# Substitutions in a minibinder against an Arthrobacter DUF559 protein

The target is a DUF559 domain-containing protein from Arthrobacter, possibly just one domain of it.

Target sequence: MLSRDELIVMGDQIVSEHRRSFGPPRVALVPLVHLREYIDAKARSAHIRKCREALELVRVGVDSPPETLLRLMLQDDPELPEFLPNVAVCDAAGHPQVWTDLGCREFRTCLEYEGGHHLTPEQQARDHYRDLKTAELGWVQVKISKIDVARGPGCVRAKVRRGLVLAGWSRLRRSP

Starting binder: QNKEKKKFSKSFRKRAQNHLKKLRKELKKEKSKKERKKIKKEALELFLVFLDVYILVEIEDKKK

Structure prediction before any mutation:
Amino acid sequence: MLSRDELIVMGDQIVSEHRRSFGPPRVALVPLVHLREYIDAKARSAHIRKCREALELVRVGVDSPPETLLRLMLQDDPELPEFLPNVAVCDAAGHPQVWTDLGCREFRTCLEYEGGHHLTPEQQARDHYRDLKTAELGWVQVKISKIDVARGPGCVRAKVRRGLVLAGWSRLRRSP
Amino acid sequence: QNKEKKKFSKSFRKRAQNHLKKLRKELKKEKSKKERKKIKKEALELFLVFLDVYILVEIEDKKK
């Protein structure tokens, strides 16, 4: 069924631009501000409010639809901090070293979506390098599989919560 | 009925994502400002189609 989430997925894909640890960067088809202006100029109905609400949840930097859905699952839980696309893991000088799928700077926690595809030896080596570099720079990395998503949002949120706790989030959760 | 709407939504989303991938490839190669603007307008129009379909599905669900 087409839903608000599918509108957000579409918006994310249209406005997507991001840096990658390996390979060329993605360039947006249209900047987010331009998408908003275009919709404001076209829509005159009560449905425009739903469209505008969806556009407020669109984010620049998403590589693929599963990353959008993962982000939205976490946003639906108000106790969790926001995870944003394409957050960089930086060295002490502030230079980006790893570009993540999703990240939370406040708690130095990132999420990587594992699509379940077979990796070449070169891809495995690049993933290993990214994993080591992320850990060396003091970030907690949580890998979310296709199986995790299939089990449901509760499974995904529980896994993310464990990573956040390891990263120190528990200090901020003294209330319920 | 929900199975039919899920199949339609998945197929429609897949076709839309493939269309966007095509537009990105075209935009990456296109140097003409006029043609680049045309490609960008196509992406915006695809979003409007997605919105229209979303509205139609929502209206049909409320009738039940």

Every structure and effect on binding described here is a computed estimate, and none has been measured.

## D52Q

D52, in the binder's second helix, has no lasting contact with the target. With D52Q introduced, predicted binding stays about the same, so the starting design remains the template on which mutants are built. Glutamine finds no partner either, which probably explains why losing the charge matters little.

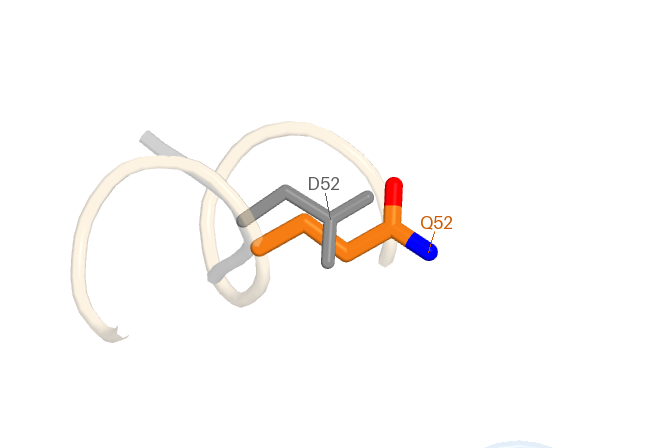
D52Q, with no target residue near enough to draw; close-ups show the old side chain in gray, the new one in orange and target residues in blue. Here and below, any dashes link polar atoms that lie close in one sampled model; some don't hold up in repeat predictions, and the text doesn't count them.

## L27I

L27, in the binder's first helix, rests against the target's loop residue L29. The computed verdict on L27I is neutral, and the template stands. Isoleucine keeps the contact, suggesting that either hydrocarbon shape serves here.

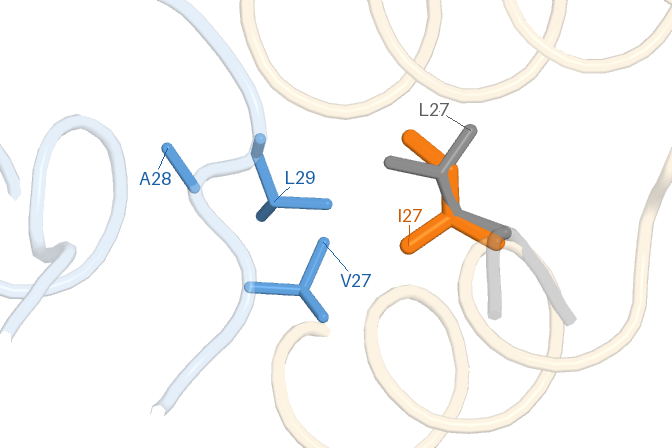
L27I beside target residues V27, A28 and L29.

## L44R

The binder's L44, in the second helix, lies against target V30, L35 and Y38. Applied to the template, L44R disfavors predicted binding and is dropped. The mutant has no reliably modelled placement, but a charged group plausibly suits this largely nonpolar patch poorly.

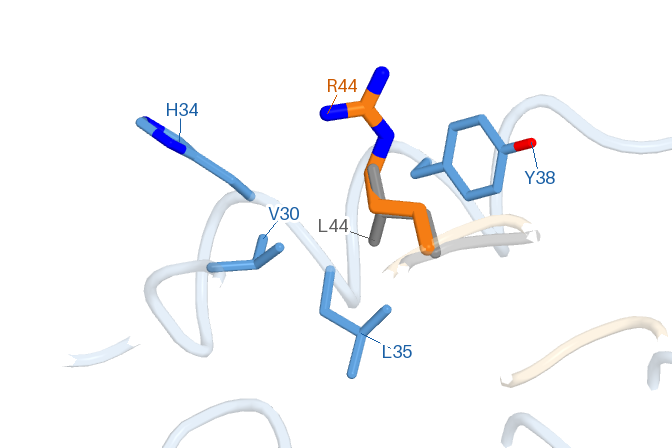
L44R with target residues V30, H34, L35 and Y38.

## L46K + L48V

In the same binder helix, L46 touches target M10, while L48 meets Y38, I39 and K42. With L46K + L48V, binding is expected to weaken, and neither is kept. The model cannot place this mutant with confidence. Lysine brings charge next to a methionine and valine shortens a nonpolar contact, so either could be responsible.

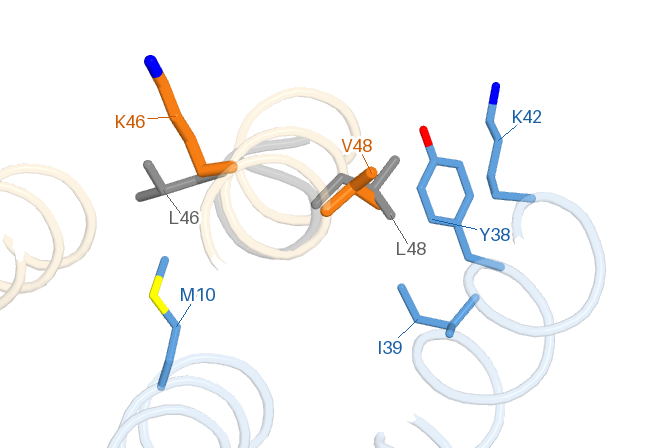
L46K + L48V with target residues M10, Y38, I39 and K42.

## I55F

Late in the second helix, the binder's I55 contacts target H47. The prediction for I55F is neutral, leaving the template unchanged. The ring reaches target K50 as well as H47, but extra contact at this polar edge seems to be worth little.

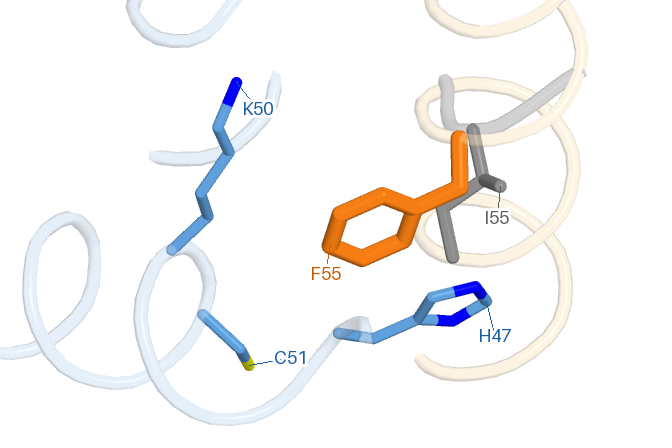
I55F near target residues H47, K50 and C51.

## L20Y

L20, in the binder's first helix, sits against M10, Q13 and I14 of a target helix. L20Y disfavors binding in the model and is set aside. No dependable pose emerges; tyrosine may be too bulky or too polar for the space leucine fills.

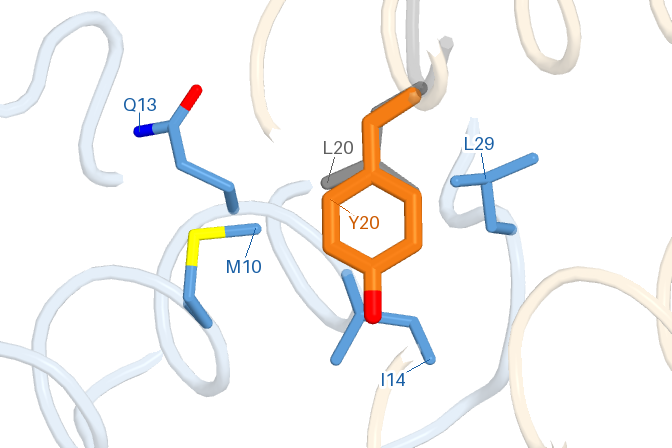
L20Y among target residues M10, Q13, I14 and L29.

## R24M + K40P

The binder's R24, in the first helix, hydrogen-bonds to the backbone of target Q13, S16 and V27 and lies against L29 and the like-charged R26. K40, in the second helix, touches target V30. With R24M + K40P, predicted binding weakens sharply, and the pair is discarded. The binder's position becomes uncertain. Methionine cannot make arginine's hydrogen bonds and proline tends to disrupt helices, but their effects cannot be separated.

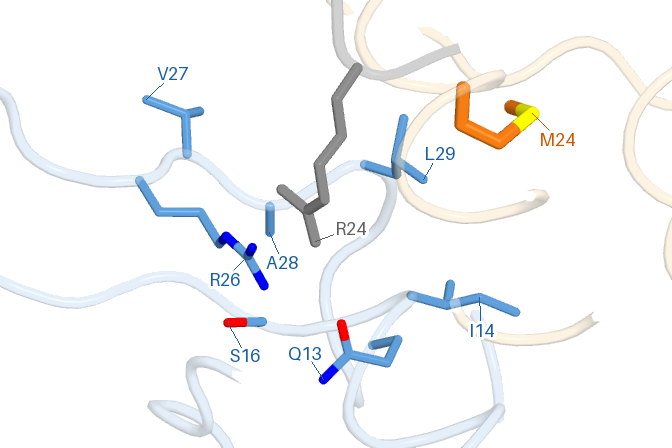
R24M, overlaid on the earlier design's pose, with target residues including Q13, S16, R26, V27 and L29.

## Y54W

Y54, in the binder's second helix, contacts target L2, S3 and L7. The computed verdict on Y54W is a gain, and this mutant becomes the template. Tryptophan touches target S3, R4, L7 and K50. Its broader ring probably helps by spanning from the target's N-terminal region to the helix bearing K50, covering leucine and the hydrocarbon stems of basic side chains. Elsewhere, binder R24 loses its hydrogen bond to target S16.

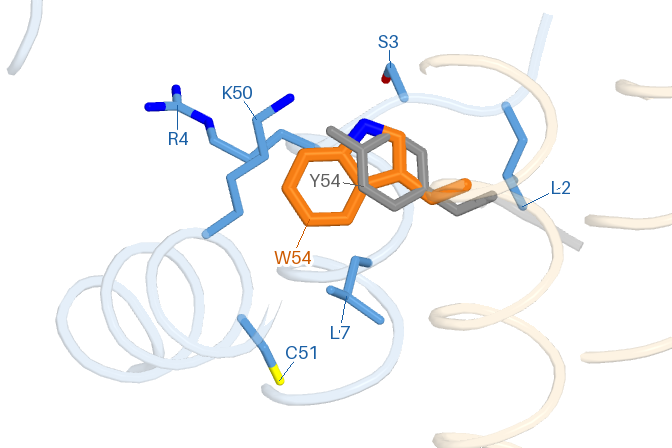
Y54W with target residues L2, S3, R4, L7, K50 and C51.

## F47M

Midway along the second helix, the binder's F47 nestles among target L7, M10, G11, I14, L35, I39 and L55. Applied to the template, F47M strongly disfavors predicted binding and is rejected. The mutant has no trustworthy pose. Methionine is also nonpolar, so the pocket appears to need the bulk and rigid, flat shape of the ring.

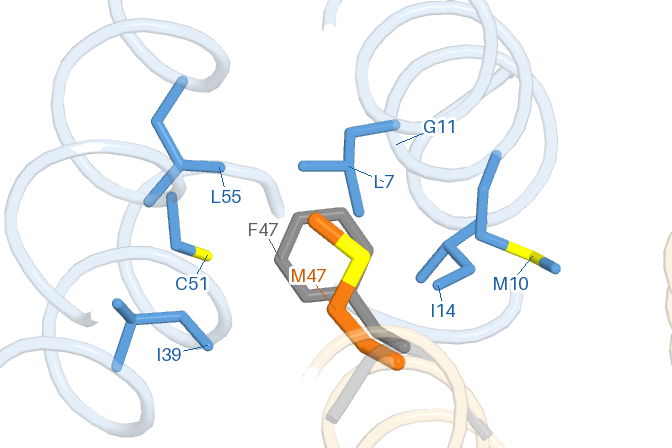
F47M amid target residues including L7, M10, G11, I14, I39 and L55.

## L44S

The binder's L44 still covers target V30, L35 and Y38. With L44S, binding is expected to weaken greatly, so leucine stays. The modelled complex is unreliable, but small, polar serine would presumably leave the patch uncovered. Together with L44R, this points to a need for a sizeable nonpolar side chain.

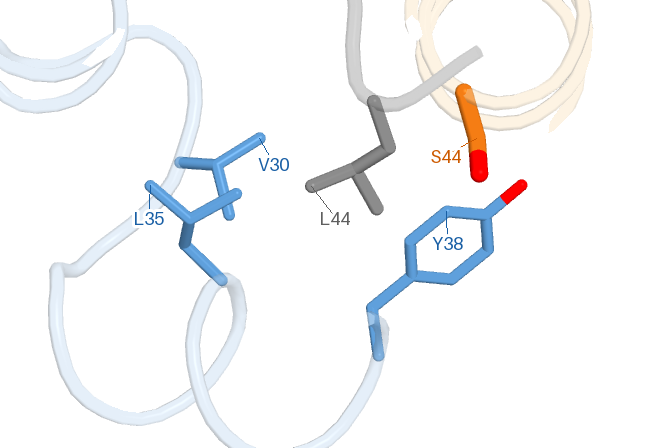
L44S, overlaid on the earlier design's pose, with target residues V30, L35 and Y38.

## I59V

Near the binder's C-terminus, I59 only grazes target H47. The prediction for I59V is neutral, and it is not carried forward. Valine is just as marginal a neighbor, so the lost carbon probably contributes little.

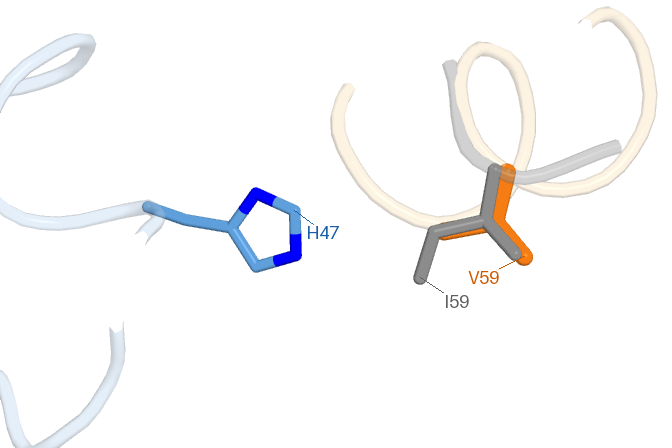
I59V near target residue H47.

## L44M + E45N

Next to L44 and its contacts with target V30, L35 and Y38, the binder's E45 just brushes Y38. L44M + E45N favors binding in the model, and both enter the template. Methionine retains leucine's partners, while asparagine lies against Y38 and hydrogen-bonds to it. A flexible nonpolar chain may fit the patch better, or the new polar contact may help; neither substitution is tested alone.

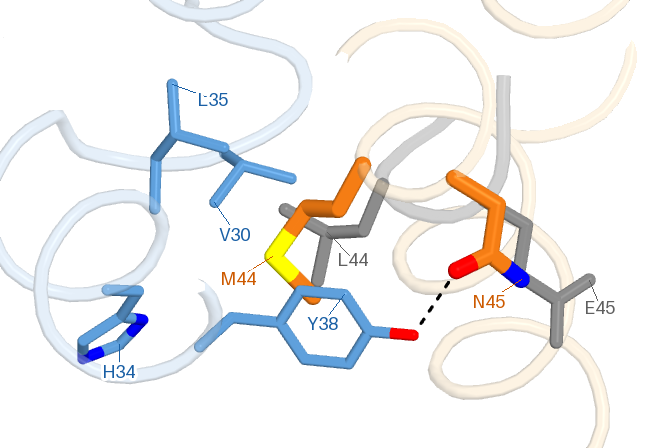
L44M + E45N with target residues V30, H34, L35 and Y38.

## F47E + F50H

The binder's F47 fills the pocket around target L7, I14, L35 and I39, and F50, a turn along, touches target E6, L7 and M10. With F47E + F50H, predicted binding falls steeply, and the template is retained. No clear pose results. Burying glutamate in a nonpolar pocket is a likely cause, given that even methionine fares badly there, though the more polar histidine may contribute.

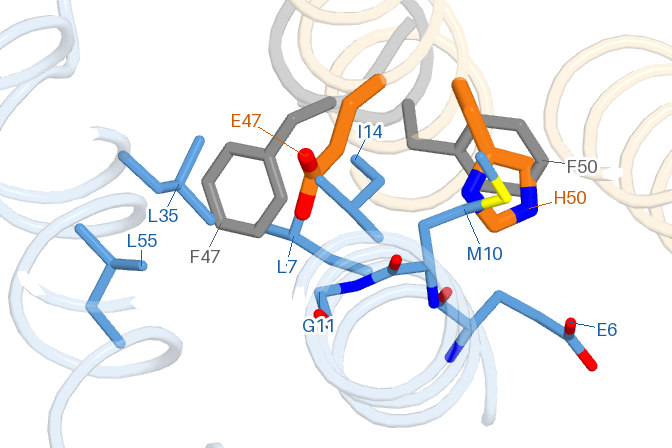
F47E + F50H, overlaid on the earlier design's pose, with target residues including E6, L7, M10, I14 and L35.

## M44R + N45Q

The template's M44 covers target V30, L35 and Y38, and N45 hydrogen-bonds to Y38. The computed verdict on M44R + N45Q is a large loss, so both are dropped. The mutant cannot be positioned reliably. Arginine at 44 is unfavorable on its own in the earlier template, making it the likelier cause, but glutamine's share is unknown.

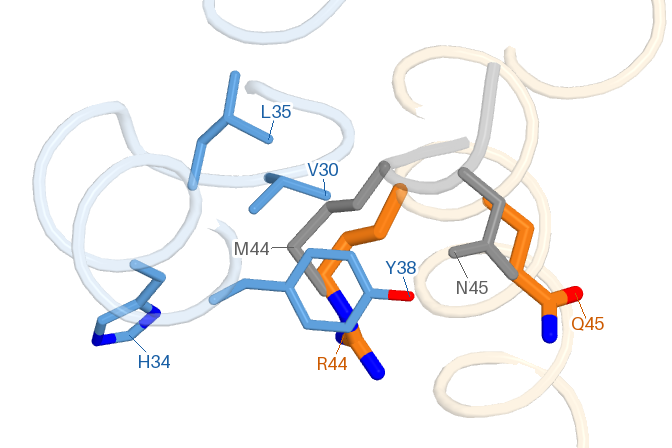
M44R + N45Q with target residues V30, H34, L35 and Y38.

## I55A

In the current template, the binder's I55 touches target H47 and K50. I55A is predicted to be binding-neutral and is not adopted. Alanine keeps only the H47 contact. With phenylalanine also neutral, side-chain size seems to matter little here.

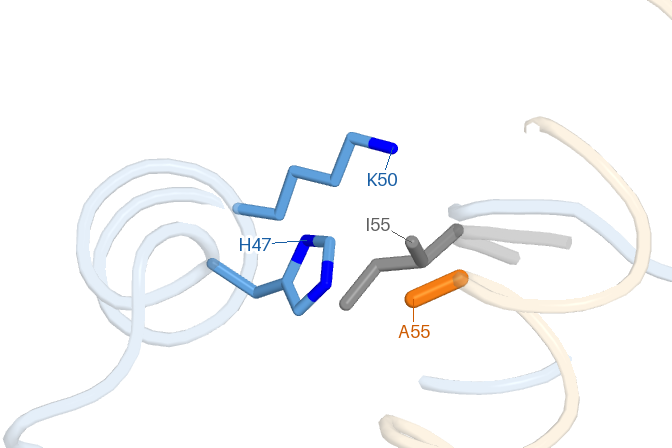
I55A near target residues H47 and K50.

## R13Y

R13, in the binder's first helix, forms a salt bridge with target E6 and touches P65. With R13Y, binding is expected to stay about the same, and arginine remains. Tyrosine lies against target E6 and V9. Either this packing offsets the lost salt bridge, or the bridge adds little.

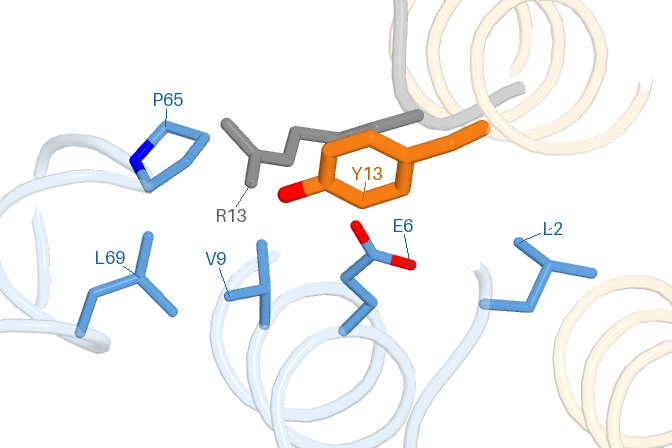
R13Y with target residues L2, E6, V9, P65 and L69.

## Q17R

A turn further along the first helix, the binder's Q17 contacts target Q13 and P65. The prediction for Q17R is a gain, and it joins the template. Arginine keeps the P65 contact and forms a salt bridge with target E6, probably benefiting from its reach and positive charge. Other contacts shift too, including loss of the salt bridge between binder E58 and target K50, so the new bridge may not be the whole explanation.

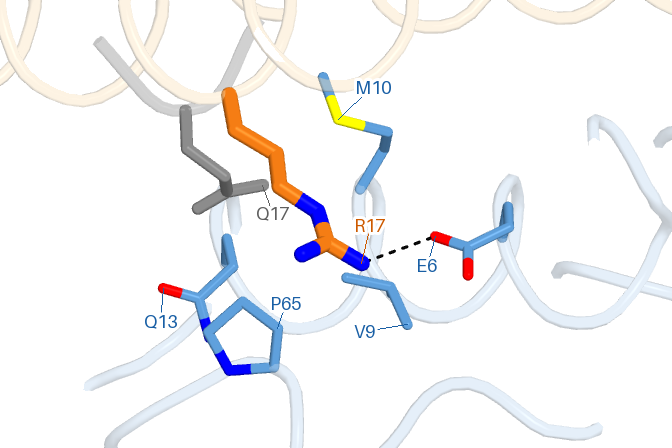
Q17R with target residues E6, V9, M10, Q13 and P65.

## The resulting design

The best design carries Q17R + L44M + E45N + Y54W. Its predicted binding is far better than that of the starting binder, and its interface is modelled with confidence.

Final binder: QNKEKKKFSKSFRKRARNHLKKLRKELKKEKSKKERKKIKKEAMNLFLVFLDVWILVEIEDKKK

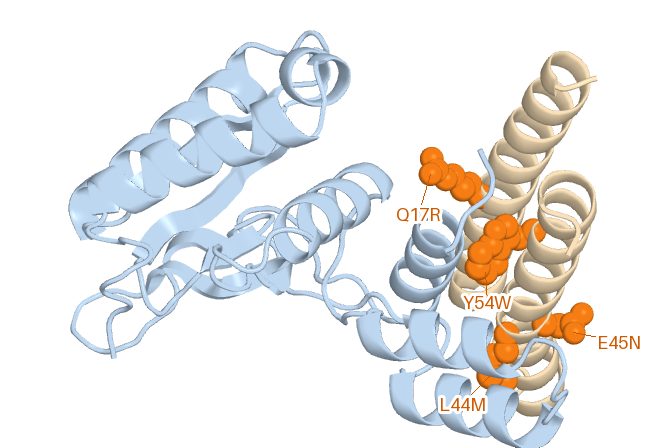
The whole final complex, with the target in pale blue, the binder in pale orange and the side chains that differ from the start as orange spheres.

## What this target wants from a binder

The predictions favor a nonpolar core presented by two helices. At its center, binder F47 fills the pocket lined by target L7, M10, G11, I14, L35, I39, C51 and L55, where methionine is a poor replacement. Position 44 favors leucine or methionine against target V30, L35 and Y38, and position 20 favors leucine over tyrosine against M10 and I14. Binder L46, L48, F50 and L51 extend this core and are sensibly kept nonpolar, although none is tested alone.

Around the core, the model prefers tryptophan at 54, reaching from the target's N-terminus to K50, and arginine at 17, paired with target E6. Asparagine at 45 is less certain, since it arrives together with M44 and its hydrogen bond to target Y38 is not evident in the final model. Binder positions 13, 27, 52, 55 and 59 tolerate the substitutions tried without a predicted benefit.

The predictions argue against charged or small polar side chains in the core and against giving up the ring at 47. Keeping binder R24, with its hydrogen bond to the target backbone, and avoiding proline in the helices are also prudent, though both cautions rest on one double mutant.